Interviewer: What surface of the target does the binder cover?

Designer: The target is a bacterial response regulatory domain-containing protein. The binder, an antibody Fv, covers a helix rich in charged side chains, along with neighboring strands and loops. All structures here are computed, and designs are judged by prediction, not by measured affinity.

Interviewer: The target sequence is: MEKIRLLLVDDEEDFRTTLSSRLKKREFEVTQVESGYQALEVIKEQAIDVAIVDVKMPRMDGLETLRQMKQLNPLIEVIMLTGHASVESGIEGMRLGAFDYLMKPCDINDLVLKIGDAYQRKLVQEGSIQ

The starting design is: VH: QVQLLESGAELARPGASVKLSCKASGYTFTDHSMQWVRQRPGQGLEWIGAIYPAYDVVRYSQKFKGKATLTADTSSSTASMQLSSLASEDSAVYYCARSSDSSDYWGQGTSVTVSS VL: DIQMTQSPSSLSASLGGKVTITCKANQDIYNVLAWYQHKPGKGPRLLIYYAEELASGISSRFSGSGSGRDYSFSISNLEPEDAATYYCLQRVGITDTFGGGTKLEIK

The predicted pose of the binder on its target:
């Protein structure tokens, strides 16, 4: 069975490692990085189906990370994670081509459903499923 | 086991072109970028460029724009680099490499000799 | 392209000793930097990625550190097999750039 390849981008180590572990238990293949810069290196080097990107990160925030990811890999689907005060960032993320966003703290079941939906959209855009 | 097998040594005249190949096995070819690096005699490593087969995206070092052309054939899992307008300074060993975040794999190197 | 200045260009050290090699970028590279070992007749080998993380299967005798523009790489408890040329590689830009290399001899 082919696993969905996830990239988790979040500068908070405890949250990032906990979420990665929970997603791996749900049979996802997870690569985790602590910055937008590292995320872009991953995107240049290996296939990722869905990225999960925190909005609020130092130096390069999630919106800029999203913008550059889409330039490097137009078919990547991105789910933004936002704080409660960041509705404007969610709207901007959708304008930049994000698949969706979730408020932190997020329900893992909701995230898993959104990952599945994002992956399906990616497959349709690739012309692999119809 | 990931393996990158490069084509054999090339001898060329100045002004000619050569095409080097790198056949990949042991992984899904379209899931990773393929990079090209050279080393001239007595010199350090030079990054030439990279191709990402799944997205048909190519990146070149500024020095190698116009010199190198990178292509990939997904049906044969083969990356290629064409070197044009060869000069003596293009005599080098050329490597292909597949990178990931925590490991990478390299071909054995292809020697190109440009004789006047 | 981002420029990388690596020093020293060569050094010699005794078995069991320690060496340190540096790379300086002409702009911030945000720890997106790798260190490679290269021996004649072989392809380069990745040792360190993200400035400080050990690559798969690499001994903890190798280490990296740094931030911003300034990065260091060290080998402790030198072994004969460590004789090689070492390179940093920045990977933050659209193009990657190697440092000039450091040839390490073990006496």
């Amino acid at each position: 069975m082919e696993k969905i390849r996830l990239l988790l981008v979040d500068d908070e180590e405890d949250f990032r490692t906990t979420l990665s572990s929970r997603l791996k238990k749900r049979e996802f293949e997870v690569t985790q990085v602590e910055s937008g810069y590292q995320a872009l290196e991953v995107i240049k080097e290996q296939a990722i189906d869905v990225a999960i990107v925190d909005v609020k990160m130092p130096r390069m925030d999630g919106l800029e990370t999203l913008r550059q990811m889409k330039q490097l890999n137009p078919l990547i689907e991105v789910i933004m994670l936002t704080g409660h005060a960041s509705v404007e960032s969610g709207i901007e993320g959708m304008r930049l081509g994000a698949f969706d966003y979730l408020m932190k703290p997020c329900d893992i079941n909701d995230l898993v459903l959104k990952i599945g939906d994002a992956y399906q959209r990616k497959l349709v855009q690739e012309g692999s499923i119809q | 086991q990931v393996q990158l097998l490069e084509s054999g040594a090339e001898l060329a005249r100045p002004g000619a072109s050569v095409k080097l190949s790198c056949k990949a096995s042991g992984y899904t070819f379209t899931d990773h970028s393929m990079q090209w690096v050279r080393q001239r005699p007595g010199q350090g490593l030079e990054w030439i460029g990279a191709i990402y087969p799944a997205y048909d995206v190519v990146r070149y070092s500024q020095k190698f724009k116009g010199k190198a052309t990178l292509t990939a054939d997904t049906s044969s899992s083969t990356a290629s680099m064409q070197l044009s307008s060869l000069a003596s300074e293009d005599s080098a060993v050329y490597y292909c490499a597949r990178s990931s975040d925590s490991s990478d794999y390299w071909g054995q190197g292809t020697s190109v000799t440009v004789s006047s | 392209d981002i420029q990388m200045t690596q020093s020293p260009s060569s050094l010699s050290a005794s078995l069991g000793g320690k060496v340190t090699i540096t790379c300086k970028a002409n702009q911030d590279i945000y720890n997106v930097l790798a260190w490679y070992q290269h021996k004649p007749g072989k392809g380069p080998r990745l040792l360190i990625y993200y400035a400080e993380e050990l690559a798969s299967g690499i001994s903890s005798r190798f280490s990296g550190s740094g931030s911003g523009r300034d990065y260091s790489f060290s080998i402790s408890n030198l072994e004969p097999e460590d004789a090689a040329t070492y390179y940093c590689l920045q990977r933050v830009g659209i193009t990657d750039t190697f440092g000039g290399g450091t040839k390490l001899e073990i006496k």

With each chain numbered sequentially, where do they meet?

Designer: Mostly on the target's helix from Y37 to E45. VL R91 forms salt bridges with E41 and E45, VL D96 pairs with K44, and VH S33 and Q35 hydrogen-bond to E45.

Interviewer: The first step is VL G93S, in CDR-L3, where glycine makes a backbone hydrogen bond to the target's K44. What happens?

Designer: It scores above the start and becomes the current lead. Serine keeps that bond, and VL Y50 gains one to the target's E41. Serine may steady the loop by being less flexible.

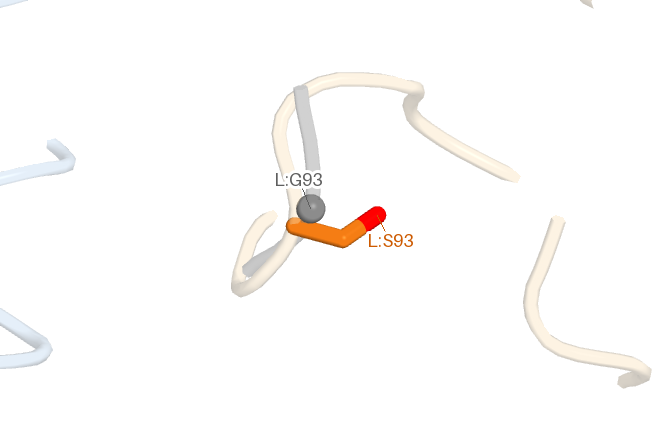
VL G93S is shown with no target residue close enough to draw; close-ups color old side chains gray, new ones orange and target residues blue. Only one of the repeated predictions is pictured each time, with dashes for its possible hydrogen bonds; the discussion ignores those that don't recur across predictions.

Interviewer: VH D31 in CDR-H1 forms a salt bridge with the target's R5, and meets A47 through packing and a backbone hydrogen bond. What about VH D31E?

Designer: Predicted binding is far weaker, and no reliable pose emerges. The charge is unchanged, so the extra methylene may spoil the spacing needed to engage both partners.

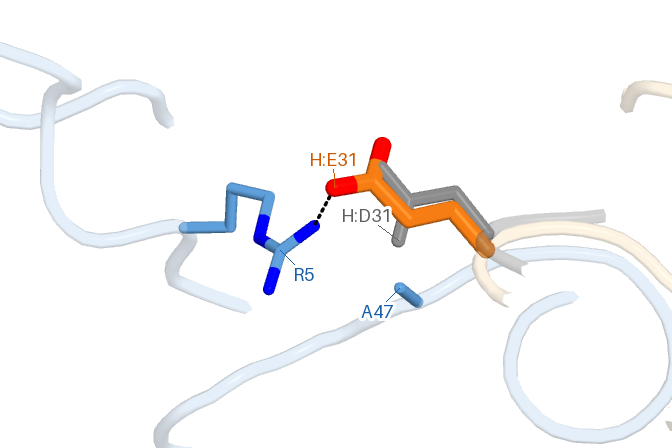
VH D31E is shown with target R5 and A47.

Interviewer: Next is VH Y52R + VH Y55D + VH R59P + VL S93G. In that order, the old residues contact the target's Q46 and A47, N73, K44 and E45, and K44.

Designer: The set ranks far lower, and its placement is uncertain. Losing two aromatic rings and a salt bridge to E45 could be costly, but no single replacement can be blamed.

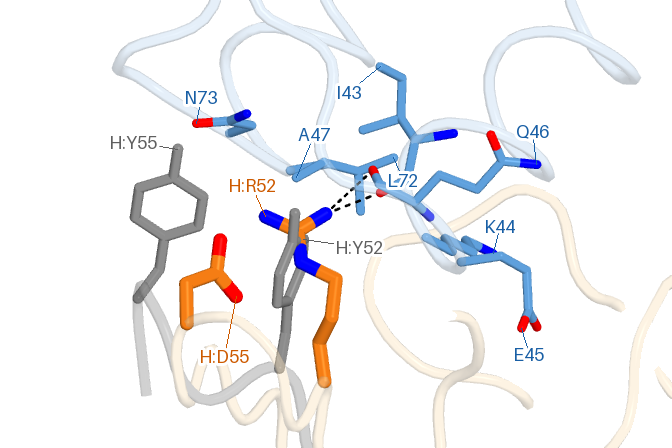
VH Y52R + VH Y55D is shown with target I43 through A47, L72 and N73.

Interviewer: VH S33 lies against the target's E45, hydrogen-bonding through both backbone and side chain. How does VH S33R fare?

Designer: It is strongly disfavored by the calculation, which cannot settle on a pose. Arginine complements glutamate in charge, but probably lacks room here.

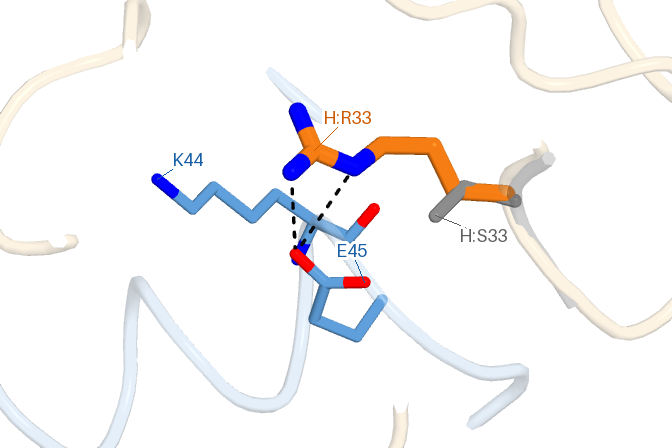
VH S33R is shown with target K44 and E45.

Interviewer: And VH D101N, in CDR-H3? The aspartate only grazes the target's T31 and Q46.

Designer: Predicted binding is stronger, making this the current lead. Asparagine rests against the target's V42. A neutral amide is probably easier to place beside a hydrophobic side chain, on a helix that already carries several acids.

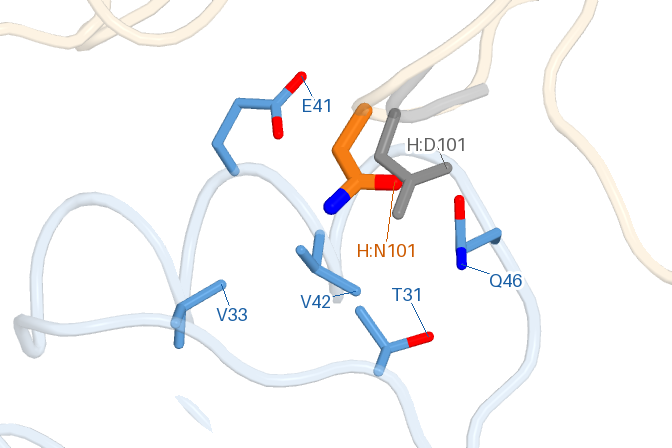
VH D101N is shown with target T31, V33, E41, V42 and Q46.

Interviewer: VL V32 in CDR-L1 sits against the target's Y37 and E41. What does VL V32I do?

Designer: It scores below the current lead. Isoleucine also reaches the target's Q38, and VH Y55 picks up L75, but VH N101 loses V42. The added bulk may shift how the Fv sits.

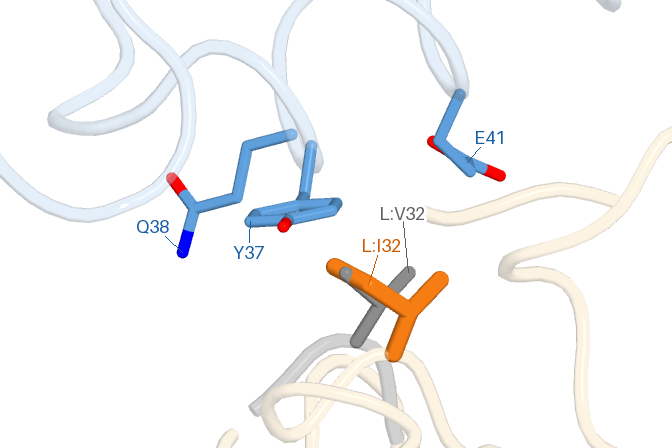
VL V32I is shown with target Y37, Q38 and E41.

Interviewer: Then comes VL Y50L, in CDR-L2. The tyrosine covers the target's V33 and Q38 and hydrogen-bonds to E41.

Designer: That is computed to be unfavorable. Leucine retains only Q38, though VL V92 gains contact with the target's Y37. The ring's reach and its hydroxyl both seem useful.

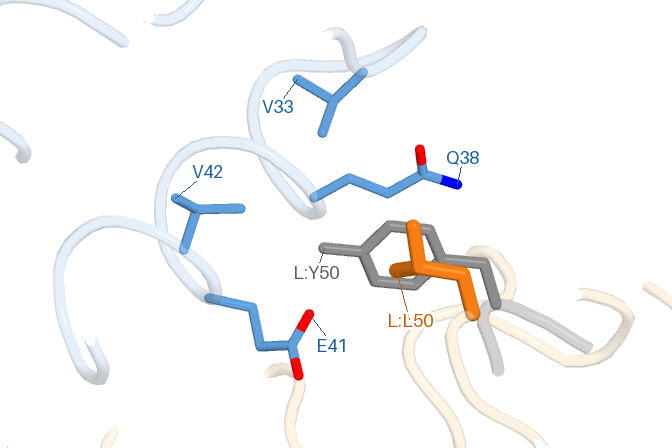
VL Y50L is shown with target V33, Q38, E41 and V42.

Interviewer: VH R59 in CDR-H2 lies against the target's like-charged K44 while forming a salt bridge with E45. What of VH R59Y?

Designer: It ranks lower. Tyrosine and VL I94 now touch the target's L72, but the salt bridge goes, as do the VH Q35 bond to E45 and the VH N101 contact with V42. Holding E45 apparently matters more than relieving repulsion from K44.

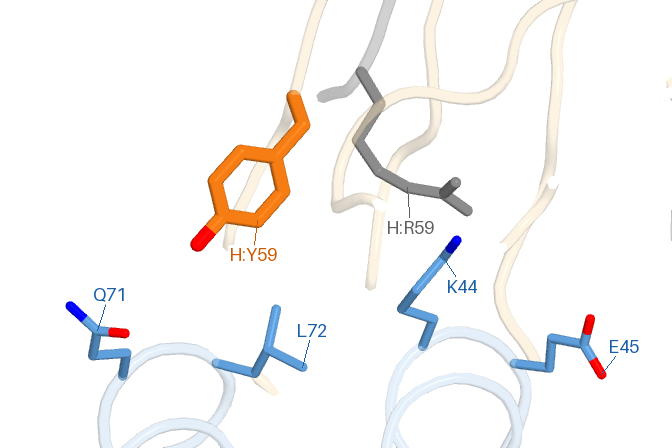
VH R59Y is shown with target K44, E45, Q71 and L72.

Interviewer: VH H32 just brushes the target's E45 and Q46. How does VH H32E compare?

Designer: Predicted binding is weaker, although glutamate makes firmer contact with Q46. Placing another negative charge near E45 may be the cost.

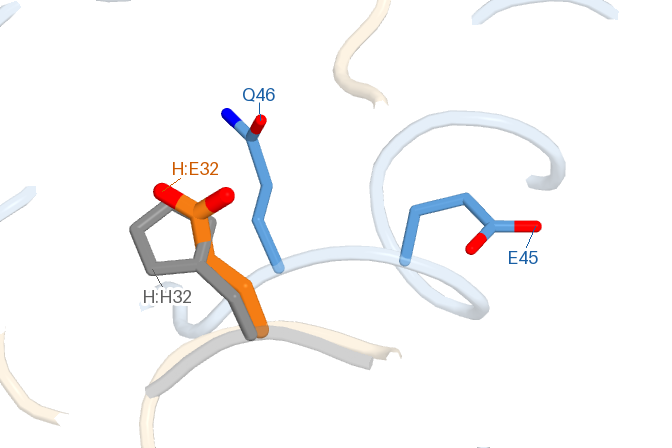
VH H32E is shown with target E45 and Q46.

Interviewer: What about VL V32M, again replacing the valine against the target's Y37 and E41?

Designer: It scores far below the current lead. Methionine adds Q38, as isoleucine does, but VH R59 loses its salt bridge to the target's E45, VH N101 loses V42, and VL Y50 loses its bond to E41. Both results suggest that extra size here disturbs contacts elsewhere.

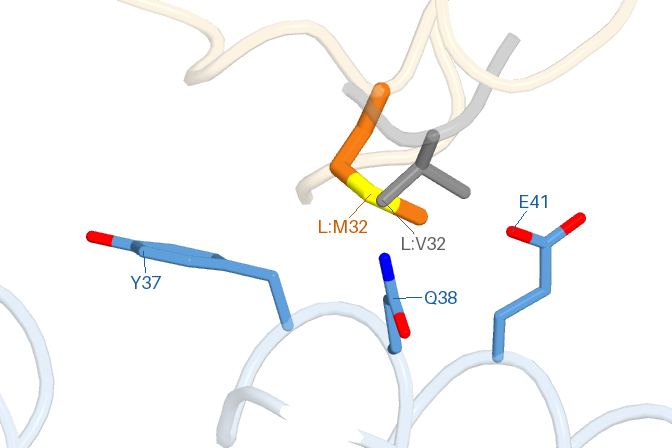
VL V32M is shown with target Y37, Q38 and E41.

Interviewer: And VH S33H, at the serine that hydrogen-bonds to the target's E45?

Designer: The calculation strongly disfavors it. Histidine keeps the backbone bond and adds others to the target's I43 and K44 backbone. However, VH Q35 and R59 lose their polar links to E45, and VH Y52 loses its bond to A47. The ring seems to make room at its neighbors' expense.

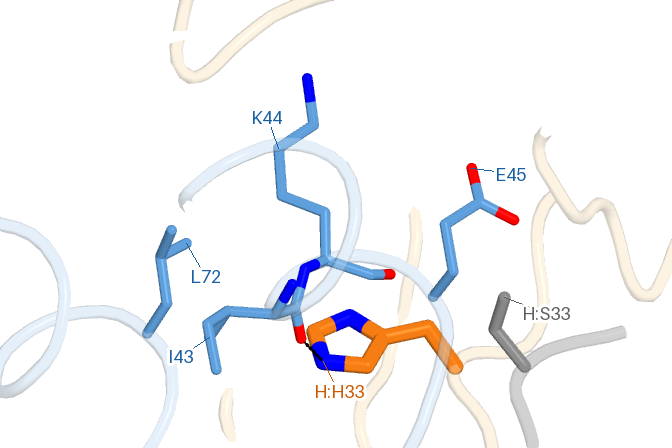
VH S33H is shown with target I43, K44, E45 and L72.

Interviewer: The next step is VH S33T + VH Y52E + VH Y55L + VL R91Y. The serine holds the target's E45, the tyrosines hold Q46, A47 and N73, and the arginine bridges E41 and E45.

Designer: Predicted binding is much weaker, with no dependable pose. Removing the arginine that serves two glutamates is a plausible cause, but its effect cannot be separated from the others.

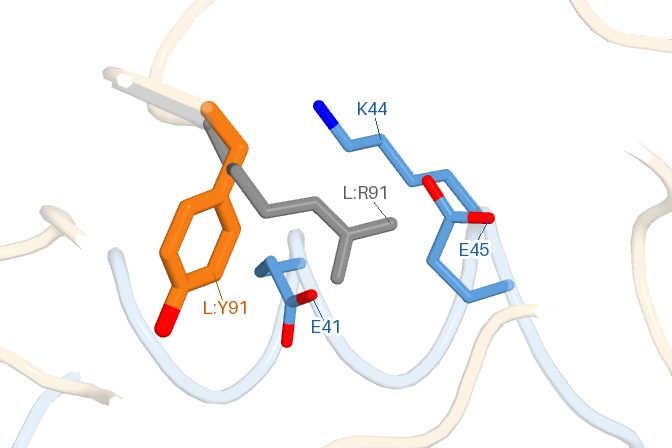
VL R91Y is overlaid on the earlier design's pose, with target E41, K44 and E45.

Interviewer: How does VH S33G do, given the serine's hold on the target's E45?

Designer: It ranks lower, though less drastically than arginine or histidine. Only the backbone bond to E45 survives. The position appears to need both small size and a hydroxyl.

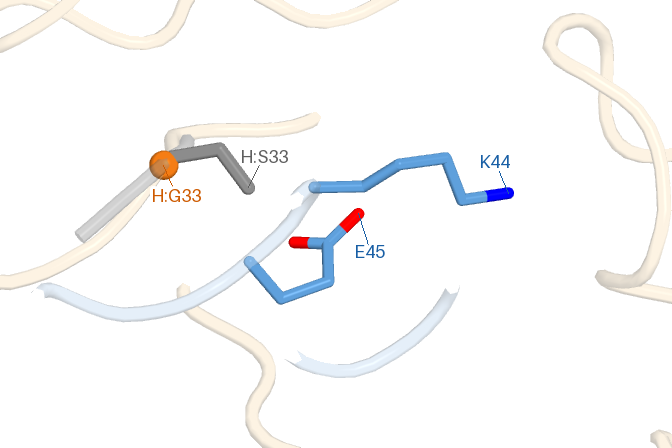
VH S33G is shown with target K44 and E45.

Interviewer: Now VH Y52D + VH S100H + VL V92I + VL S93R. The tyrosine contacts the target's Q46 and A47, VH S100 skims Q46, VL V92 skims Y37 and K44, and VL S93 hydrogen-bonds to K44.

Designer: Together they are computed to be highly unfavorable, and the binding mode is unresolved. Losing the ring or putting arginine near K44 might contribute, but neither is tested alone.

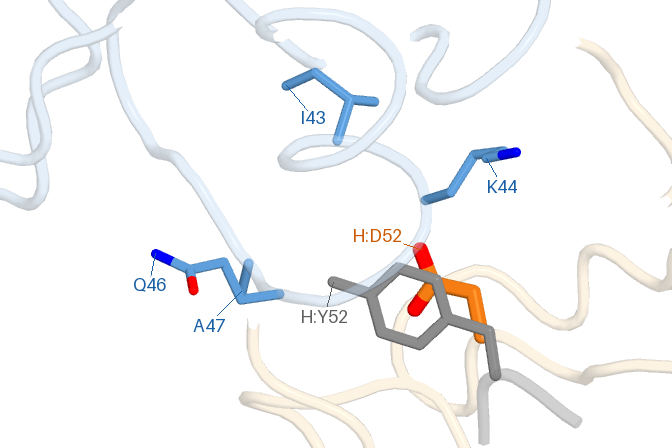
VH Y52D is shown with target I43, K44, Q46 and A47.

Interviewer: What about VH R59Y + VL Y30W + VL V32K + VL D96E? VH R59 and VL D96 pair with the target's E45 and K44, respectively. VL Y30 lies on the target's Y37 and R59, and VL V32 on Y37 and E41.

Designer: This scores far below the current lead and yields no trustworthy pose. VH R59Y is already unfavorable alone, and lysine enlarges a position that seems to resist bulk. The other replacements cannot be judged individually.

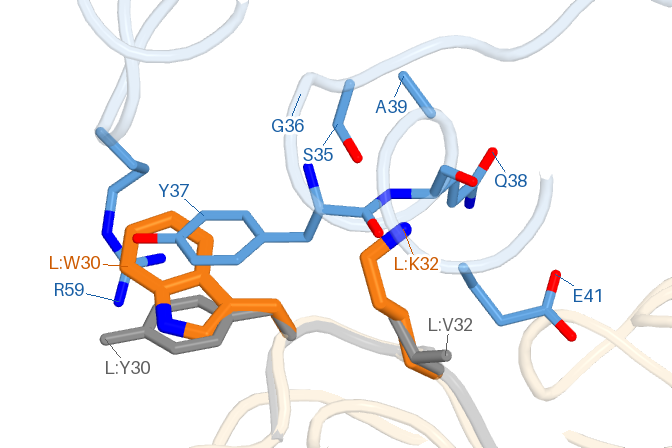
VL V32K + VL Y30W is overlaid on the earlier design's pose, with target residues including Y37, Q38, E41 and R59.

Interviewer: Then VH H32Y + VH S99F + VL E53K + VL I94D. VH H32 lightly touches the target's E45 and Q46, VH S99 grazes E45, VL I94 grazes K44, and VL E53 has no stable contact.

Designer: The combination is favored by the calculation and becomes the current lead. VH Y32 rests on the target's Q46, while the other new residues make no lasting contact. VL E52 also comes near the like-charged target E34. Tyrosine may help by reaching Q46 without glutamate's charge, but the contacts do not establish what causes the gain.

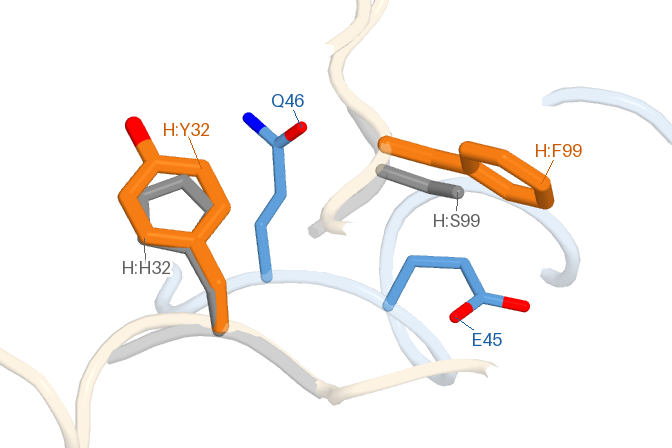
VH H32Y + VH S99F is shown with target E45 and Q46.

Interviewer: And VH D31N + VH Q35S + VH Y52S + VL Y50S? In order, the old residues engage the target's R5 and A47; E45; K44, Q46 and A47; and V33, Q38 and E41.

Designer: It ranks lower. VH N31 keeps the backbone bond to A47 but trades the R5 salt bridge for a hydrogen bond, and the new serines hardly reach the target. VH S33 exchanges its side-chain bond to E45 for one to the K44 backbone. VL K53 gains a salt bridge with the target's E34, apparently too little to offset the combined losses.

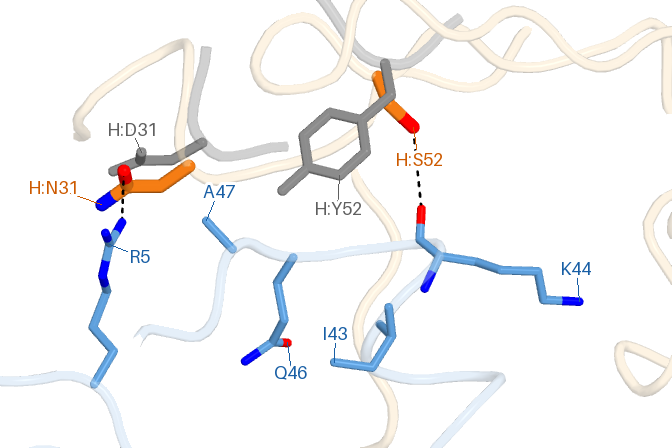
VH D31N + VH Y52S is shown with target R5, I43, K44, Q46 and A47.

Interviewer: Which design is best overall?

Designer: The one carrying VH H32Y + VH S99F + VH D101N + VL E53K + VL G93S + VL I94D. It ranks far higher than the start, with moderate confidence in its predicted interface.

Its sequence is: VH: QVQLLESGAELARPGASVKLSCKASGYTFTDYSMQWVRQRPGQGLEWIGAIYPAYDVVRYSQKFKGKATLTADTSSSTASMQLSSLASEDSAVYYCARFSNSSDYWGQGTSVTVSS VL: DIQMTQSPSSLSASLGGKVTITCKANQDIYNVLAWYQHKPGKGPRLLIYYAEKLASGISSRFSGSGSGRDYSFSISNLEPEDAATYYCLQRVSDTDTFGGGTKLEIK

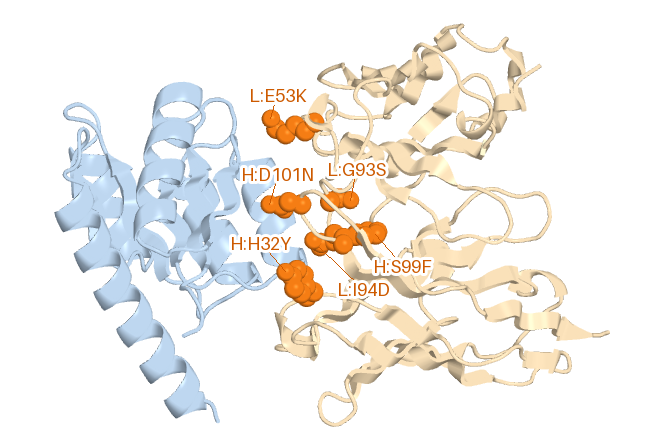
The final complex shows the target in pale blue, the binder in pale orange and side chains that differ from the start as orange spheres.

Interviewer: What does this target want from a binder?

Designer: The predictions favor a polar network around the target's E41, K44 and E45: arginines at VL 91 and VH 59, serine at VH 33, glutamine at VH 35 and aspartate at VL 96. They also favor a short acid at VH 31 facing the target's R5, a neutral amide at VH 101 beside V42, serine at VL 93, and compact valine at VL 32 against Y37.

Tyrosines at VL 30, VL 50, VH 52 and VH 55 supply packing, though only VL 50 is tested alone. VL R91, VL D96 and VH Q35 likewise change only in combinations.

The calculations argue against bulk at VH 33 or VL 32, a longer acid at VH 31, an acid at VH 32, and new contacts that come at the expense of the hold on E45.